The surface that this nanobody covered on the bacterial enamine deaminase RidA was made of helical faces and an adjoining loop. It offered small and hydrophobic side chains, a few polar ones, and stretches of accessible backbone.

The target's sequence: MNEAELNAGLCATPQYRYADRLGDRLFVAGQVPLDSHGHLVGPQDPGAQALQCLRNLEQLLAVHEFQVKDIRQLVVYVIGDQASLSAAWSAVAGWFGGQVPPATLLGVAGLGYVGQLVEIDATVIKA

The starting nanobody: QVQLVETGGGLVQAGGSLRLSCAASGRSIDYYIMAWFRQAPGTEREFVALIFLGGNTKYADSVKGRFVISRDNDKNMAYLQMNSLKSEDTAIYYCGARDVTSPDFSYGESNFKYWGQGTQVTVSS

Co-folded model of the target and the binder:
Amino acid sequence: MNEAELNAGLCATPQYRYADRLGDRLFVAGQVPLDSHGHLVGPQDPGAQALQCLRNLEQLLAVHEFQVKDIRQLVVYVIGDQASLSAAWSAVAGWFGGQVPPATLLGVAGLGYVGQLVEIDATVIKA
Amino acid sequence: QVQLVETGGGLVQAGGSLRLSCAASGRSIDYYIMAWFRQAPGTEREFVALIFLGGNTKYADSVKGRFVISRDNDKNMAYLQMNSLKSEDTAIYYCGARDVTSPDFSYGESNFKYWGQGTQVTVSS
């Protein structure tokens, strides 16, 4: 993680790069629902976790001089049943105002942090 | 639950500009679609503008091109920049917040759960 990302209030990622910019592309790590202090936001709440993932993505984009309109594709990973998938998706759809970029919604068996129910991956390319 | 307080209203000459602010407390606006509505005497409250969490916006036809809604989630604030004001813009302006998890994205005031007290904008000719 670089200094600009830490200064913007993104959670530290000591074992891997949070983003890697190459020209008009930004390669991003999967966004996790941790706040700037590394605390899980929205325990047992996949909708709240999805919103935190998108907030973290938005901050990461701004740090690297990209914009929300530069998100070309999303993959939304959710632990839980159909109700959990629906809750996470409703939050994503509401965040974009029904103008979600091409997206995949998947149920998964587990994610990397204790209590984590949602992770969001993104493809980011300047127009 | 979130509490909303509007500021920035006042008297302004036609053609002038004014910026309204909506301060939120109690909960982060990260969870809410934010909107401005207005009400002139003897009328029903009408939609002015809204902004989704990701930054997409919608405007009433009567204000499109003159008003700009914005949000600053870090400061827990929403704003309405009003330019090229007309006497028809005279009203009490209300900030509203609505839960983002609802699948219905209609503009009706009944979809907004939280409201401020309103701030008066008066446009003189």

On the target, L51 and R55 lay in one helical stretch, S90 to F96 in another, and G97 to Q99 in the loop that followed. Residues are numbered sequentially along each chain, without antibody numbering, and every replacement was in the binder. All structures and outcomes came from computation, and none was measured by experiment.

## Mutant 1: Y31T and G54V

The binder's Y31, in CDR1, lay against target L51, while G54, in CDR2, made a backbone-to-backbone hydrogen bond with target W95. Engineered into the starting design, Y31T and G54V loosened predicted binding and were dropped. The complex could not be modelled reliably. Threonine may have been too short, or branched valine awkward beside the backbone bond.

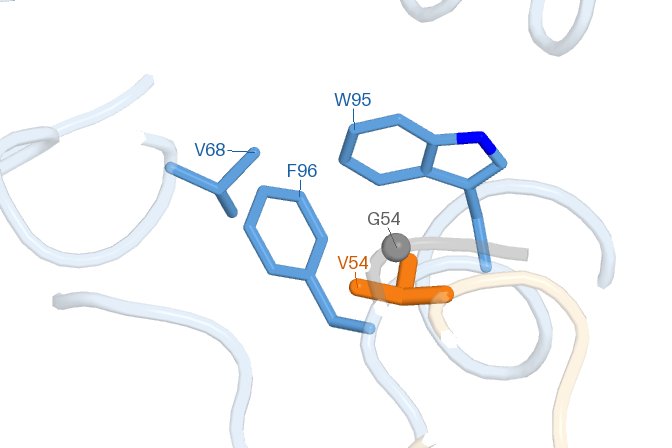
G54V beside target V68, W95 and F96, with the old side chain gray, the new one orange and target residues blue. In every panel, a dashed line is a polar contact in that particular model; a bond that most other predictions lack is treated as absent in the text.

## Mutant 2: D30S

In CDR1, D30 formed a salt bridge with target R55. The modelled grip of the D30S variant neither tightened nor loosened, and the starting design stayed. Serine only grazed R55, while binder V100 gained contact with target A91. The salt bridge seemed dispensable here, or its loss was offset.

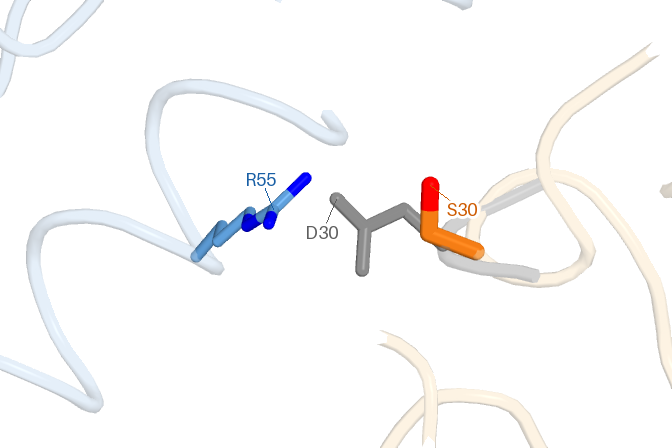
D30S beside target R55.

## Mutant 3: Y31E, N56Q and F105T

Binder Y31 touched target L51, and N56, in CDR2, hydrogen-bonded to target Q99 and the F96 backbone. F105, in CDR3, covered target A93 and G94. For the variant with Y31E, N56Q and F105T, predicted affinity fell, and it was discarded. No dependable pose emerged. Trading two aromatic rings for polar groups plausibly cost hydrophobic packing, though no single replacement could be blamed.

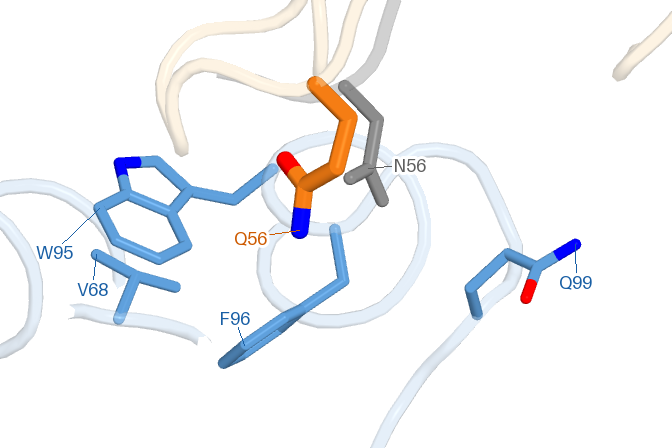
N56Q beside target V68, W95, F96 and Q99.

## Mutant 4: N56H

This time the only replacement was at binder N56, the hydrogen-bond partner of target F96 and Q99. With N56H engineered in, the target was predicted to find the binder a looser partner, so asparagine stayed. The binder's placement was uncertain, leaving no contacts to explain the loss. Histidine's ring may have presented its polar atoms at unsuitable angles.

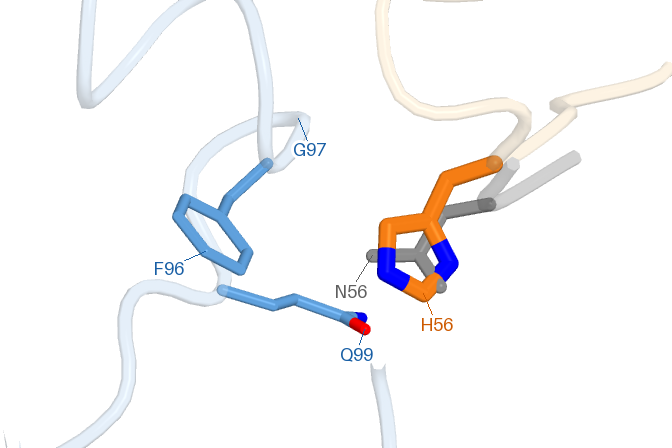
N56H beside target F96, G97 and Q99.

## Mutant 5: D30Y and L53W

Binder D30 paired with target R55, and L53, in CDR2, rested on target L51 and W95. When introduced together, D30Y and L53W impaired predicted binding and were not kept. The model settled on no trustworthy arrangement. Since giving up aspartate had been tolerated before, crowding by one or both large rings was a reasonable guess.

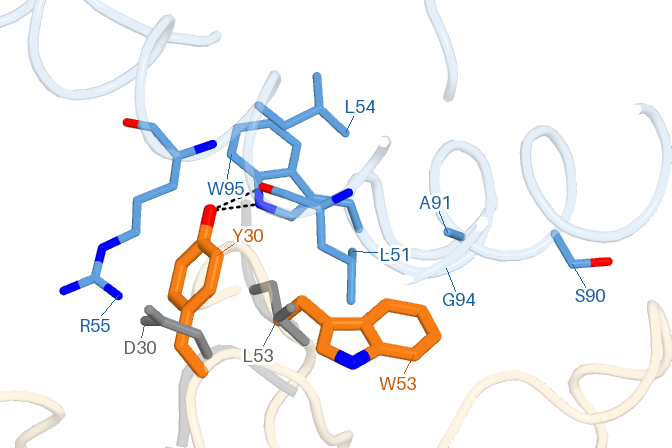
L53W and D30Y among target L51, L54, R55, A91, G94 and W95.

## Mutant 6: F52W and N56S

The binder's F52, in CDR2, lay on target F96 and G97, near the hydrogen bonds from binder N56 to target F96 and Q99. Engineered into the starting design, F52W and N56S weakened computed binding and were set aside. No reliable complex resulted. Tryptophan may have been too broad for this spot, or serine too short to reach asparagine's partners.

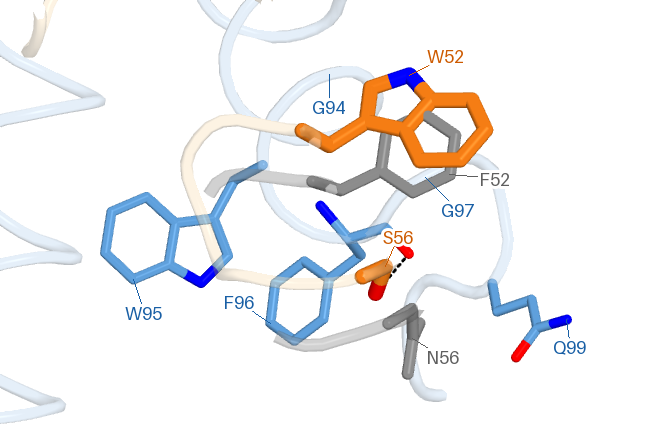
F52W and N56S beside target W95, F96, G97 and Q99.

## Mutant 7: L53Q and N56H

Binder L53 touched target L51 and W95, and binder N56 bonded to target F96 and Q99. The predicted grip of the variant carrying L53Q and N56H loosened, and the starting design remained. Its pose was again uncertain. N56H had been harmful alone, so little could be learned about glutamine at 53.

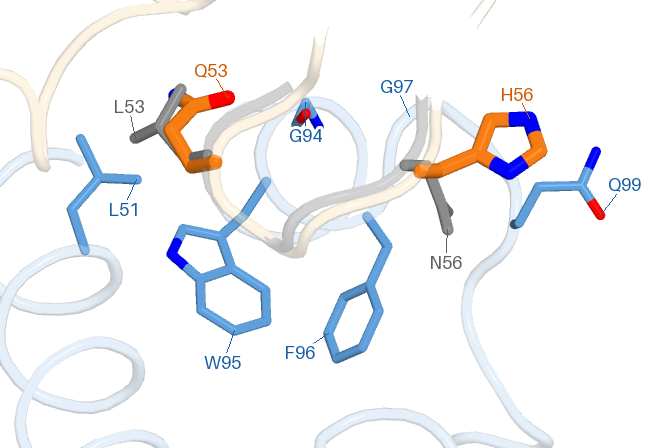
L53Q and N56H beside target L51, W95, F96, G97 and Q99.

## Mutant 8: G54S

Having no side chain, binder G54 held target W95 through its backbone alone. For the G54S variant, predicted affinity rose, and it became the best design so far.

Serine kept that bond, added another to the W95 backbone, and settled against target W95 and F96. Elsewhere, binder T101 met target A91, and binder N56 lost its bond to target Q99. A small hydroxyl-bearing side chain probably suited this spot because it could engage the backbone without demanding much room.

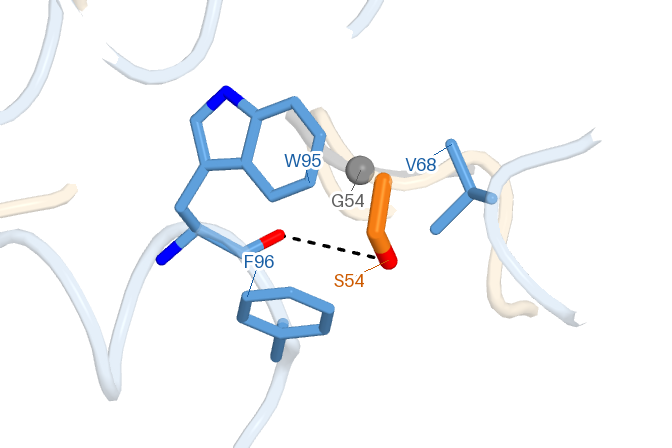
G54S beside target V68, W95 and F96.

## Mutant 9: F52G and Y107L

Binder F52 covered target F96 and G97, whereas Y107, in CDR3, had no lasting contact with the target. Given F52G and Y107L, the binder was predicted to be a far looser partner, and neither was kept. It could not be placed with confidence. Removing a contacting ring was the obvious suspect, but Y107 might have supported the shape of CDR3.

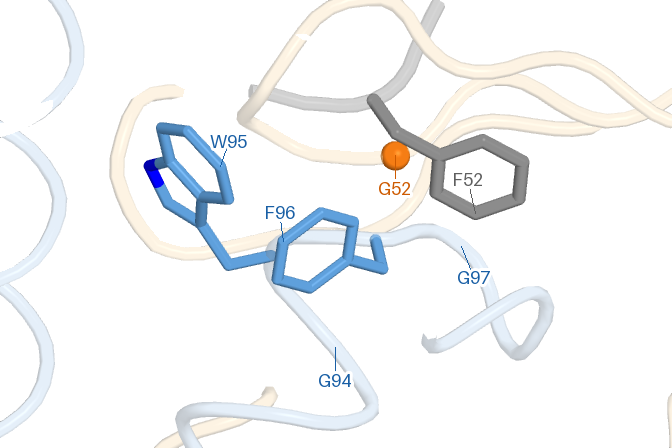
F52G beside target G94, W95, F96 and G97.

## Mutant 10: N56R

In the best design so far, binder N56 bonded only to the backbone of target F96. When introduced, N56R had no clear effect on predicted binding and was not adopted. Arginine hydrogen-bonded to the target's G97 backbone and to Q99, also lying against the latter, while binder F52 lost touch with target F96. The longer side chain apparently traded one set of contacts for another of similar worth.

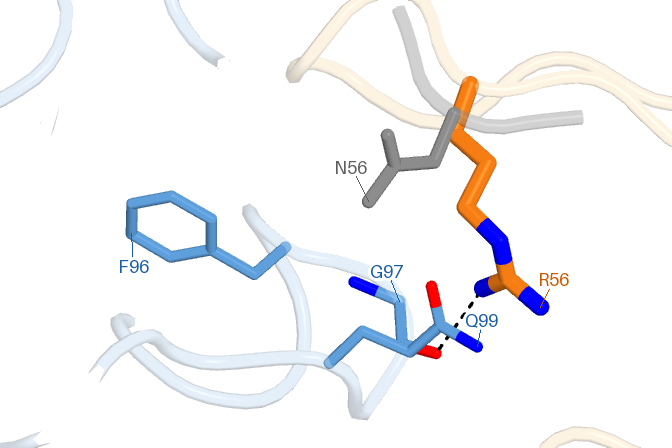
N56R beside target F96, G97 and Q99.

## Mutant 11: L53G and N56R

Binder L53 now packed against target W95 and shared a backbone hydrogen bond with it, while binder N56 bonded to target F96. Engineered into the best design so far, L53G and N56R tightened predicted binding, and both were carried forward.

Glycine lost the packing but kept the bond. Arginine reached the target's G97 backbone and leaned on Q99, and binder F52 again left target F96. Because N56R alone had been neutral, the gain probably came from L53G, alone or in concert with arginine. Glycine may have let CDR2 sit more comfortably against the target's backbone.

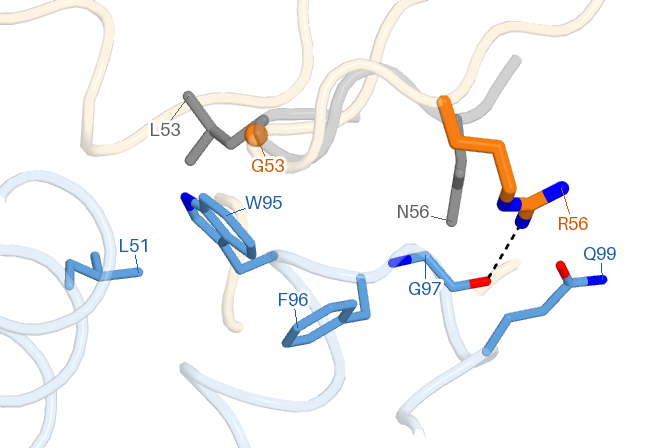
N56R and L53G beside target L51, W95, F96, G97 and Q99.

## Mutant 12: S54G

Binder S54 hydrogen-bonded to the backbone of target W95 and touched both W95 and F96. The modelled grip of the S54G variant was essentially unchanged, and serine stayed. Only the backbone-to-backbone bond remained. Serine's earlier advantage evidently depended on its neighbours and had faded with G53 and R56 in place.

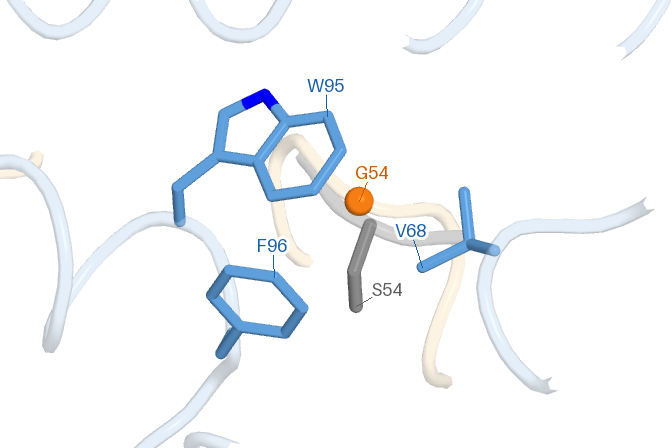
S54G beside target V68, W95 and F96.

## Mutant 13: D30L, F52Y and G53R

Binder D30 lay against target R55 in a salt bridge, F52 touched target G97, and G53 bonded to the backbone of target W95. For the variant with D30L, F52Y and G53R, predicted affinity fell sharply, and it was rejected. No credible pose was found. Arginine at 53 may have been crowded or repelled by target R55, but the three effects could not be separated.

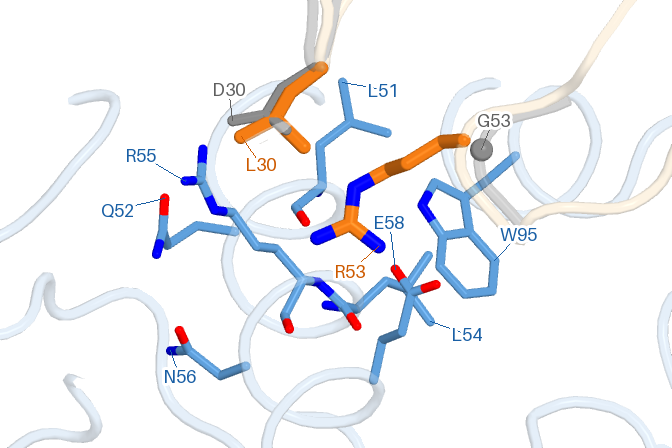
G53R and D30L, with the variant laid onto the earlier design's pose, near target L51, R55, E58 and W95.

## Mutant 14: R56Y

Binder R56 bonded to the target's G97 backbone and rested on Q99. With R56Y engineered in, the target was predicted to find an equally good partner, and arginine was retained. Tyrosine packed against target V68, F96 and Q99, seemingly making up for the lost hydrogen bond. This position could therefore accept a ring, so bulk alone did not explain the histidine result.

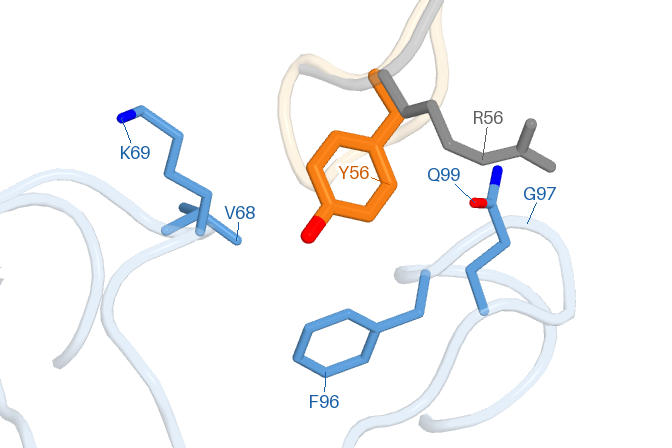
R56Y beside target V68, K69, F96, G97 and Q99.

## Mutant 15: G53S and F105I

Binder G53 made its backbone bond with target W95, and binder F105 spread across target A93, G94 and G97. When introduced together, G53S and F105I severely impaired predicted binding and were discarded. The complex had no reliable geometry. Branched isoleucine may have covered these small residues less well than a flat ring, or serine may have disturbed CDR2.

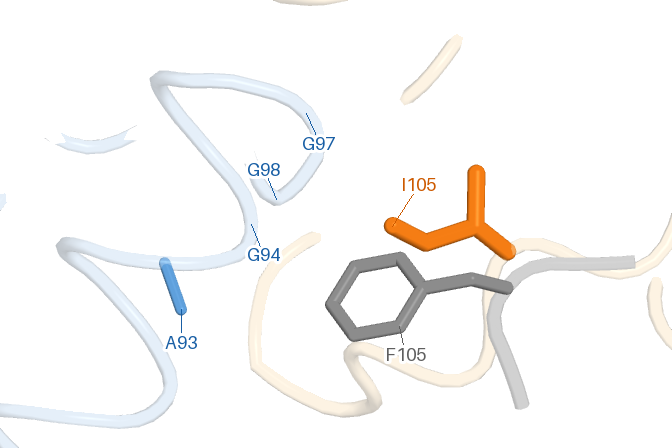
F105I beside target A93, G94, G97 and G98.

## Mutant 16: S54G, V100I and G108S

Binder S54 engaged target W95 and F96. In CDR3, V100 touched target L51 and G94, while G108 made no persistent contact. Engineered into the best design so far, S54G, V100I and G108S tightened predicted binding, and all were carried forward.

G54 kept the backbone bond, S108 still had no steady partner, and I100 reached target W95 as well as L51 and G94. S54G alone had been neutral, so isoleucine's extra carbon filling a hydrophobic gap was an attractive explanation. An indirect effect of S108 on the loop remained possible.

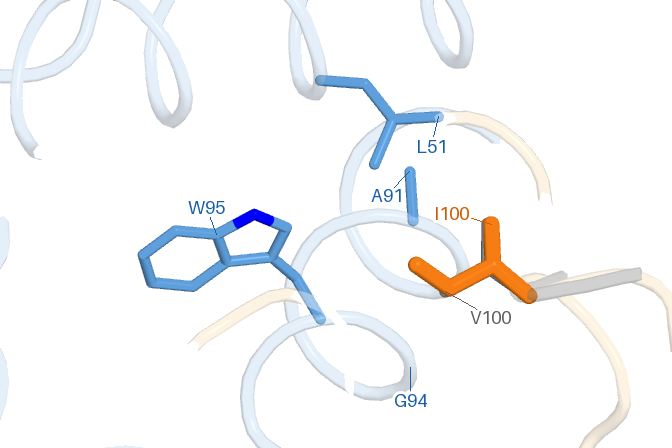
V100I beside target L51, A91, G94 and W95.

## Mutant 17: D30S and F52Y

Binder D30 still formed its salt bridge with target R55, and binder F52 lay on target G97. The predicted grip of the variant with D30S and F52Y loosened, and neither was kept. Serine only brushed target L51 and R55, while tyrosine maintained the G97 contact. Either the salt bridge mattered more in this background, or tyrosine's hydroxyl carried a cost that the contacts did not reveal.

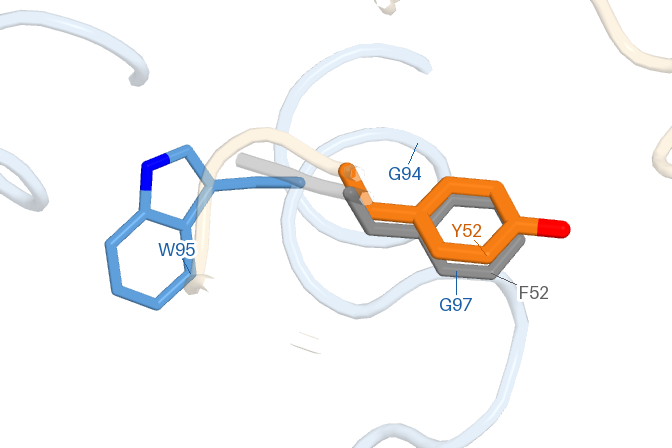
F52Y beside target G94, W95 and G97.

## What the target asked of a binder

The best design overall was mutant 16, which differed from the start by L53G, N56R, V100I and G108S. Its predicted binding was far stronger, although the modelled interface was only moderately certain.

Its sequence: QVQLVETGGGLVQAGGSLRLSCAASGRSIDYYIMAWFRQAPGTEREFVALIFGGGRTKYADSVKGRFVISRDNDKNMAYLQMNSLKSEDTAIYYCGARDITSPDFSYSESNFKYWGQGTQVTVSS

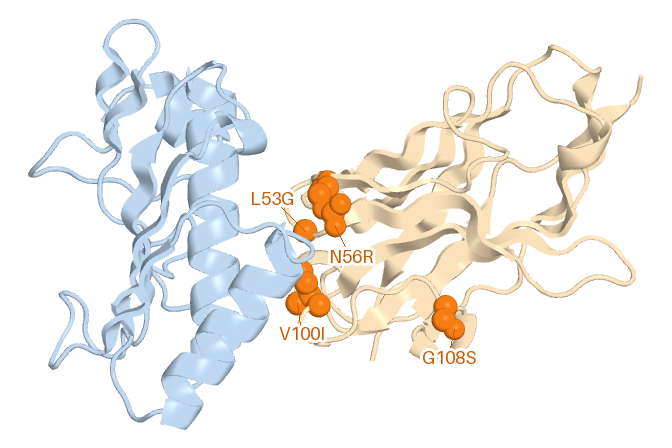
The final complex, with the target pale blue, the binder pale orange and side chains that differ from the start as orange spheres.

The predictions favored a CDR2 that hydrogen-bonded to the backbone of target W95, with glycine at binder position 53 and glycine or serine at 54. Around it they favored hydrophobic cover: binder I100 on target L51, G94 and W95, Y31 on target A48 and L51, F52 on target G97, and F105 across target A93, G94, G97 and G98. Binder T101 added packing on target S90 and A91.

At the edges, binder D30 and framework D74 offered negative charge to target R55, though D30 had once been dispensable. Binder position 56, facing target Q99, accepted either arginine's hydrogen bonding or tyrosine's packing.

The predictions argued against histidine at binder position 56. More tentatively, since those replacements always came in combination, they argued against large side chains at 53, valine at 54, and replacing the aromatic residues at 31, 52 and 105.